# Reading a nanobody interface with 6-carboxy-5,6,7,8-tetrahydropterin synthase

The target is 6-carboxy-5,6,7,8-tetrahydropterin synthase: MITVTVKHHMSAGHRILGLDGPGSKCANLHGHTFGIEWTFRTDSTDVGAIEFAAVKATLRGWIDEHMDHGYLVDIGDVVLRDFLVAQDLKCFMVSGPPTTERIAATIAHATGRLVAANLIRVTVTEGPHNAATWEAEQ

The starting nanobody, numbered sequentially along its chain, is: EVQLVESGGGLVQAGGSLRLSCAASGFTVSEDLMGWYRQAPGKQRVVVASIDEAGYIGYPDSVKGRFTISRDNAKNTVYLQMNSLKPEDTAVYYCAKFGYTPSEYDHWGQGTQVTVSS

Predicted starting complex, target first:
């Protein structure tokens, strides 16, 4: 089995409402540099480098266009969504609290719409201590 | 053309149940961020359930445990099961295809009235 890895990063804001105890700090708007790593399986060693240059450009471009330097917003966080939209600020909607896990899954599913390559894993890192990994079921 | 048609609303006593349906055409519900919002007269629109293409589901605390969103991809239909209904759940309920970014347009249906009597 041969895998190919694509890496990128983004600077994005988020907040996570409804946490109690130590996690309640995440209810403030705050930002991270998120590291992003895609892993693809390939069946061939022949032309993979050329195809994955195009995959890399597509994925990095999509992150840069839609998420980087913006806010990742729970669609149910109407107060934040309405404020960001009214101020013409960049944001991307997700279907629940924008945890690192949900961000990884969101990127993985967007990748399936963007490229035909066989995606097997997406890892999102949030600083040196936190990471979440989405893996394709096989 | 994107179309969303809600059904299943009506009058129900407090504690009762209703199931709302949303038949979609012009797009595939399993590939988009779908959900339900409600609006009572004179109040702001509130999202009460969402489901994305990955199957991740969100509910606000006010309905969590009482409302369940689901979809039937073969019928291109989204559902909202509403249990333990309260008078404060009285509103027009809209099925929606949400935009992921502000540059995308949200689409919603005509709405279906839900009235919960005490």
């Amino acid at each position: 089995m041969i895998t190919v890895t694509v890496k990128h990063h983004m600077s994005a804001g988020h907040r996570i409402l409804g946490l109690d105890g130590p996690g309640s700090k995440c209810a403030n708007l705050h930002g991270h540099t998120f590291g992003i790593e895609w892993t693809f399986r390939t069946d061939s060693t022949d032309v993979g480098a050329i195809e994955f240059a195009a995959v890399k450009a597509t994925l990095r471009g999509w992150i840069d266009e839609h998420m980087d330097h913006g806010y990742l917003v729970d669609i149910g966080d109407v107060v934040l969504r309405d404020f960001l939209v009214a101020q013409d600020l960049k944001c991307f909607m997700v279907s629940g609290p924008p945890t690192t896990e949900r961000i990884a899954a969101t990127i993985a599913h967007a990748t399936g719409r963007l490229v035909a390559a066989n995606l097997i894993r997406v890892t999102v890192t949030e600083g040196p201590h936190n990471a979440a990994t989405w893996e394709a079921e096989q | 053309e994107v179309q969303l048609v809600e059904s299943g609303g009506g009058l129900v006593q407090a504690g009762g149940s209703l199931r709302l349906s949303c038949a979609a055409s012009g797009f595939t519900v399993s590939e988009d961020l779908m959900g339900w919002y409600r609006q009572a007269p004179g109040k702001q629109r509130v999202v009460v359930a969402s489901i994305d293409e990955a199957g991740y589901i969100g509910y606000p605390d006010s309905v969590k445990g009482r409302f369940t969103i689901s979809r039937d991809n073969a019928k291109n239909t989204v559902y909202l099961q509403m249990n333990s209904l309260k008078p404060e759940d009285t509103a027009v309920y809209y099925c929606a295809k949400f935009g992921y970014t502000p540059s995308e347009y949200d689409h919603w249906g005509q709405g279906t009235q839900v009235t919960v009597s005490s």

All structures and binding changes here come from a computational model assessing predicted interfaces, and none is measured.

## The CDR loops

What happens if D106R replaces the binder's Asp106, which forms a salt bridge with the target's Arg81? The substitution is expected to hurt badly, and the variant has no reliable pose. An attraction has probably become a repulsion between positive charges. The starting design remains the template.

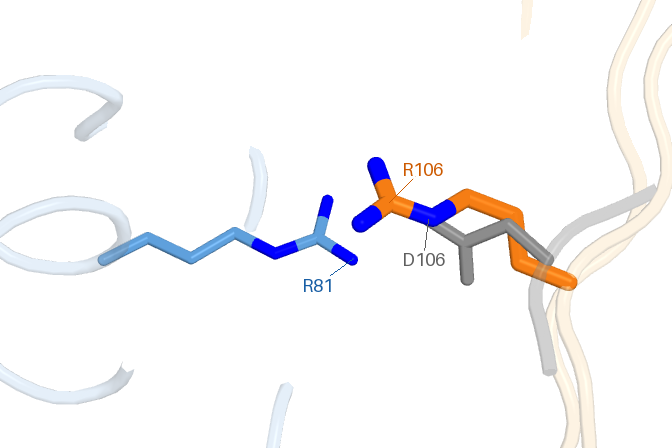
D106R laid onto the earlier pose near target Arg81, with the old side chain gray, the new one orange and the target blue. Each close-up shows one of several predicted models, with close polar atoms joined by dashes; the text goes by what most predictions agree on, which may be fewer bonds.

How about G99N, where the binder's Gly99 only grazes the target's Met93? The modelled interaction gets weaker. No dependable pose shows why, though this part of CDR3 may need glycine's small size or backbone freedom.

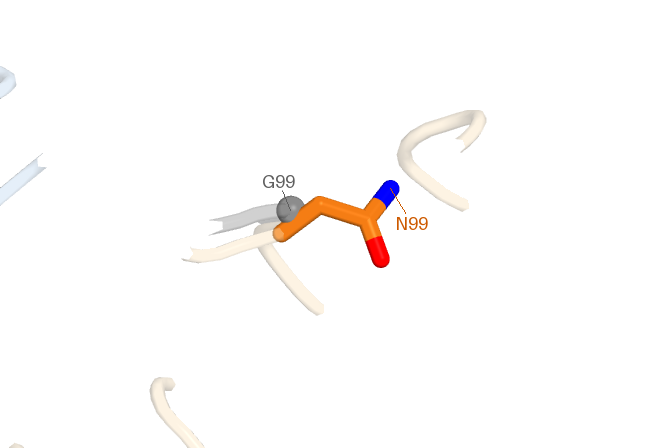
G99N, with no target residue close enough to draw.

What does L33H+E53Y do, given that binder Leu33 rests on target Ile75 and Ser95, while binder Glu53 lies against target His109 and pairs with Arg113? This variant is predicted to bind worse, and its placement is uncertain. Losing either a nonpolar contact or the salt bridge could be responsible.

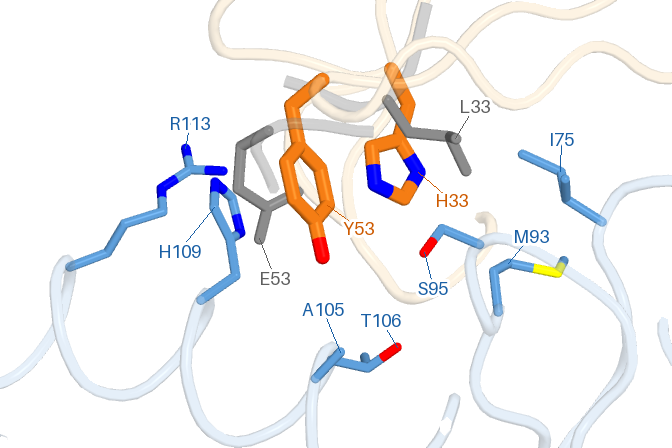
L33H+E53Y with target Ile75, Met93, Ser95, His109 and Arg113.

## CDR3 along the target's strand

Binder Tyr100 leans on the target's Phe92 and shares a backbone hydrogen bond with Met93, so what follows from Y100R? The modelled interaction gets much stronger, and this variant becomes the template. Arg100 keeps those contacts and adds a side-chain hydrogen bond to the Met93 backbone, plausibly fastening the loop to the strand. Nearby shifts may also matter: binder Leu33 gains contact with target Met93 and Val94, while binder Asp52 loses its hydrogen bond to target Ser95.

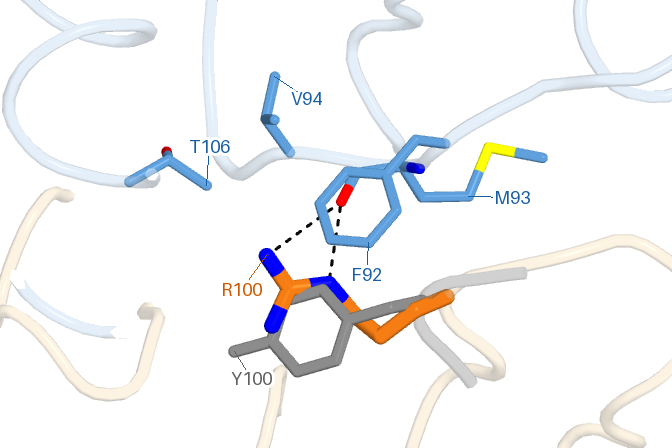
Y100R with target Phe92, Met93, Val94 and Thr106.

And if R100S puts a short polar side chain in place of that arginine on the target's Phe92 and Met93? It is expected to hurt. The pose shifts, and Ser100 hydrogen-bonds to target His66 and still touches Phe92, but lets go of Met93. Binder Ser50 and Tyr56 also lose bonds to target Ser95. The new contacts apparently fail to make up for the old ones.

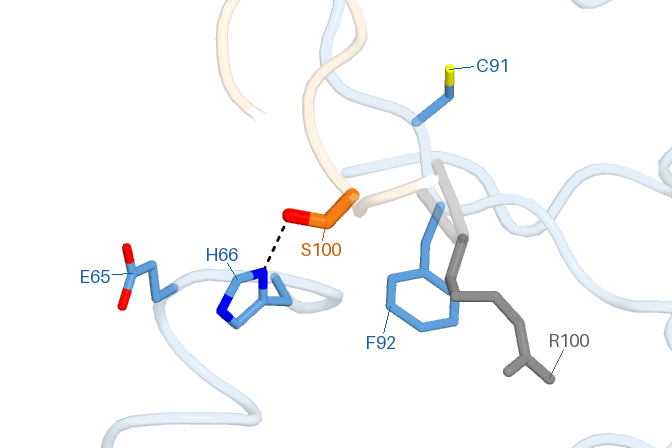
R100S, with the old binder laid onto the new pose, near target Glu65, His66, Cys91 and Phe92.

## Around the target's Ser95 and Ile75

Binder Gly58 hydrogen-bonds through its backbone to the target's Ser95, so what does adding a side chain with G58D do? The variant is predicted to bind far worse. Asp58 presses against target Gly96 and sits close to Asp74, suggesting both crowding and repulsion between negative charges.

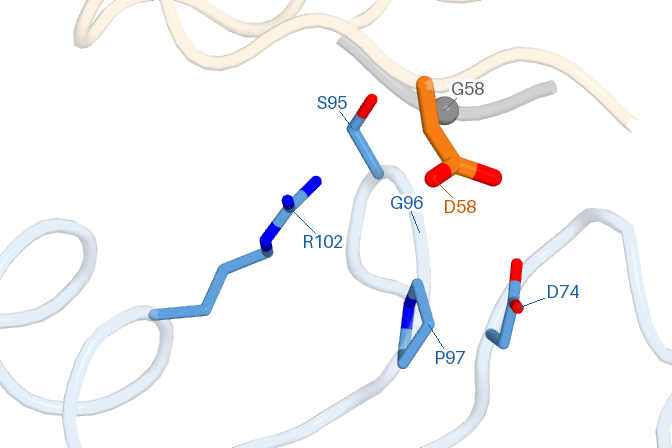
G58D with target Asp74, Ser95, Gly96, Pro97 and Arg102.

What of G58I+D106S, which puts an uncharged side chain at that same contact and replaces the binder's salt-bridge partner for target Arg81? The modelled interaction weakens sharply, leaving no trustworthy pose. Bulk at position 58 and loss of charge at 106 are both plausible causes, and this variant cannot separate them.

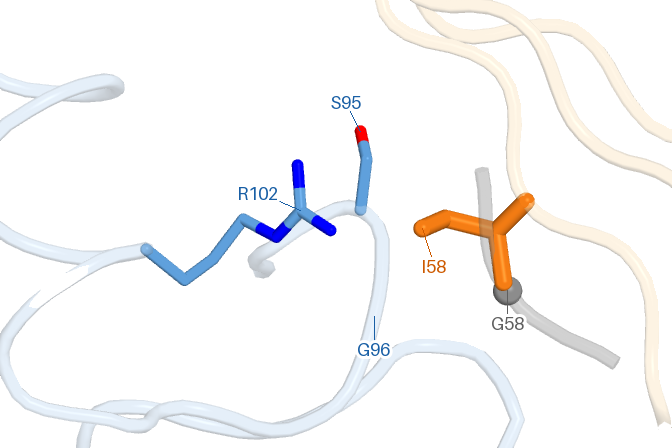
G58I with target Ser95, Gly96 and Arg102.

How does F98E fare, when the ring of binder Phe98 lies against the target's Ile75? It is expected to hurt a great deal. Glu98 still reaches Ile75, but binder Val47 loses touch with target Gly76, and binder Arg45 loses its salt bridge to target Asp82. A carboxylate is costly to strip of water, which probably makes it a poor partner for isoleucine.

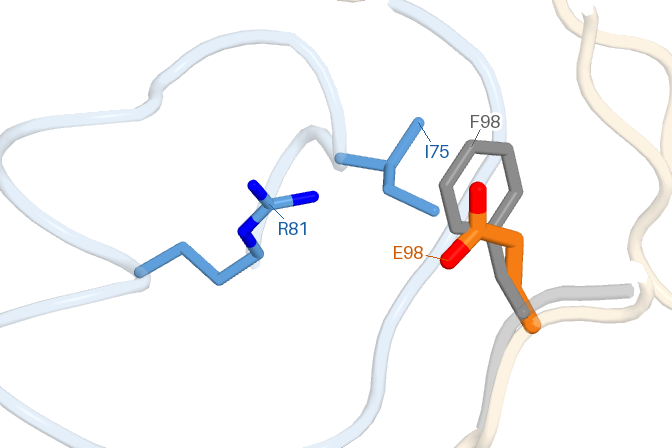
F98E with target Ile75 and Arg81.

## CDR2 against the target's helix

In the current template, binder Glu53 simply rests on the target's His109, so what comes of E53P? This variant is predicted to bind better and takes over as the template. Pro53 keeps the His109 contact, and neighboring Asp52 gains a hydrogen bond to the backbone of target Ser95. Proline restricts the backbone and may hold CDR2 in a suitable shape.

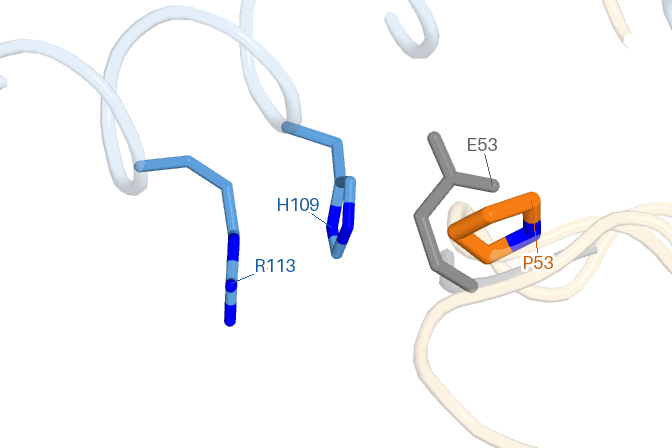
E53P with target His109 and Arg113.

Next door, binder Ala54 touches the target's Ala105, so what does the larger side chain of A54V bring? Predicted binding stays about the same, and the template keeps alanine. Val54 reaches both Ala105 and His109 on the target, so there seems to be room for it but little reward.

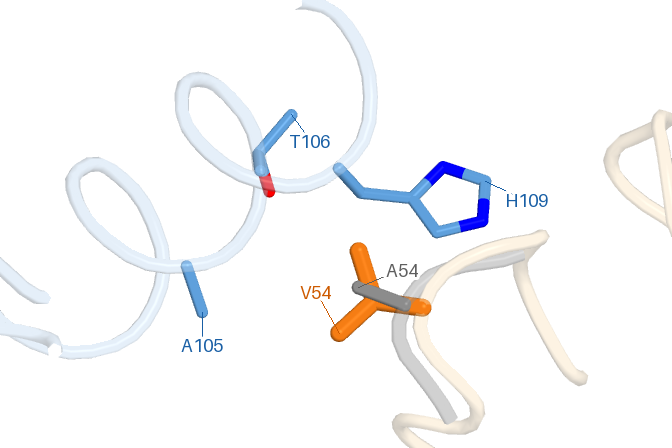
A54V with target Ala105, Thr106 and His109.

What if P53G exchanges the binder's proline, seated on target His109, for the most flexible residue? The modelled interaction gets weaker. Gly53 makes a backbone hydrogen bond to His109, but the ring's packing is gone, as is the bond from binder Asp52 to the target's Ser95 backbone. This fits the idea that a stiffer loop is useful here.

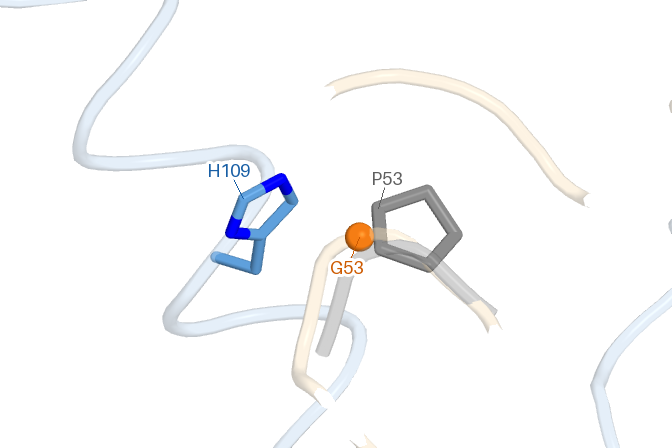
P53G with target His109.

## The Ile75 patch and the flanking helices

Back at binder Phe98, whose ring covers target Ile75, what does the small, neutral side chain of F98S do? The variant is predicted to bind much worse. Ser98 hardly reaches Ile75, and binder Leu33 loses contact with target Ser95. Taken with F98E, this suggests that the position needs nonpolar bulk.

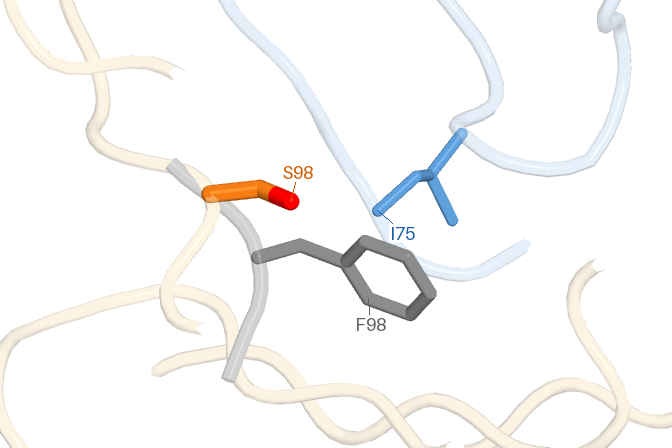
F98S with target Ile75.

Binder Tyr56 lies on the target's Arg102 and Ala105, and binder Pro102 on its Val85 and Cys91, so how does Y56Q+P102I fare? The pair is expected to help, and both substitutions enter the template. Gln56 stays against target Arg102 and hydrogen-bonds to its backbone and to Thr106. Binder Ile102 meets target Val85, Asp88 and Leu89, while binder Pro53 gains a backbone hydrogen bond to target His109. The gain could come from the polar bonds, the new packing or both.

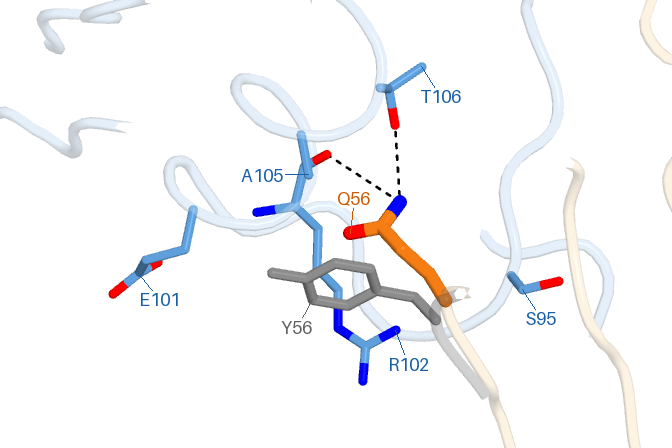
Y56Q with target Ser95, Glu101, Arg102, Ala105 and Thr106.

What happens when L33Y enlarges binder Leu33, which sits among the target's Ile75, Met93 and Ser95? The modelled interaction becomes far weaker. Tyr33 touches target Ile75, Met93 and Val94 and hydrogen-bonds to the Met93 backbone, but binder Arg100 loses its hold on Phe92 and Met93. The tyrosine seems to gain its contacts by displacing a more valuable neighbor.

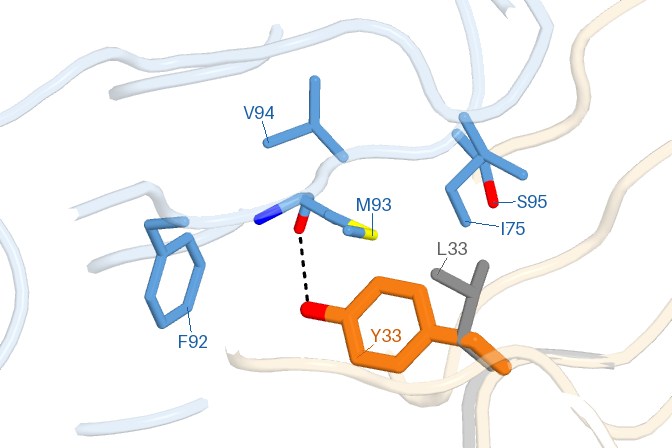
L33Y with target Ile75, Phe92, Met93, Val94 and Ser95.

How about A54L+R100N, with binder Ala54 now touching target His109 and binder Arg100 engaging target Phe92 and Met93? Together they are expected to hurt severely. Asn100 makes the same kinds of contact as arginine, and Leu54 reaches target Ala105 and His109, so these contacts alone do not explain the drop. However, binder Asp52, Pro53 and Gln56 lose hydrogen bonds to the target. Leucine may push CDR2 out of place, though losing arginine's length or charge could also matter.

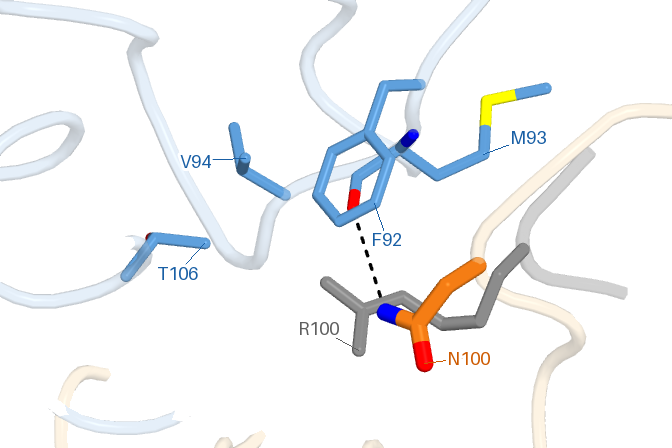
R100N with target Phe92, Met93, Val94 and Thr106.

What does A54Q+Q56K do, where binder Ala54 meets target His109 and binder Gln56 bonds to the target's Arg102 backbone and Thr106? This variant is predicted to bind far worse and cannot be placed with confidence. Lysine may be repelled by target Arg102, or glutamine may crowd position 54, but neither effect is isolated.

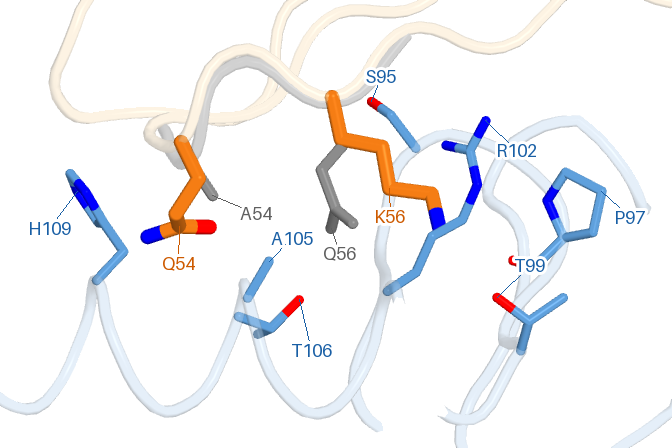
A54Q+Q56K laid onto the earlier pose, near target Arg102, Ala105, Thr106 and His109.

## The whole interface

The best design carries E53P+Y56Q+Y100R+P102I. It is predicted to bind far better than the start, and its interface is modelled with confidence.

Its sequence is: EVQLVESGGGLVQAGGSLRLSCAASGFTVSEDLMGWYRQAPGKQRVVVASIDPAGQIGYPDSVKGRFTISRDNAKNTVYLQMNSLKPEDTAVYYCAKFGRTISEYDHWGQGTQVTVSS

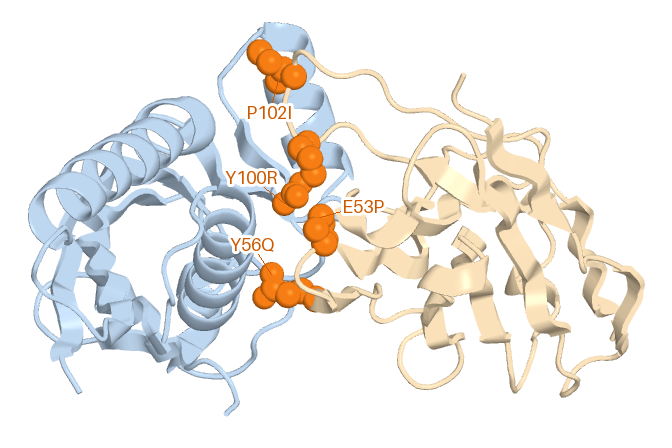
The final complex, with the target pale blue, the binder pale orange and the side chains that differ from the start as orange spheres.

The predictions favor a binder that holds the target's strand at Phe92 and Met93, with arginine at binder position 100 offering both packing and hydrogen bonds. They also favor nonpolar cover for target Ile75 from binder Leu33 and Phe98, and an acidic residue at binder position 106 facing target Arg81. In CDR2, the preferred arrangement has Ser50 and Asp52 bonded to target Ser95, a rigid proline at 53 against target His109, and alanine or valine at 54. Polar Gln56 and nonpolar Ile102 in the binder are favored as a pair.

The same predictions argue against replacing the binder's Gly58 or Gly99, putting a small or charged residue at 98, introducing a bulky ring at 33, or reversing the charge at 106. A new contact appears to be worth little if it costs the binder its hold on the target's Met93 or Ser95.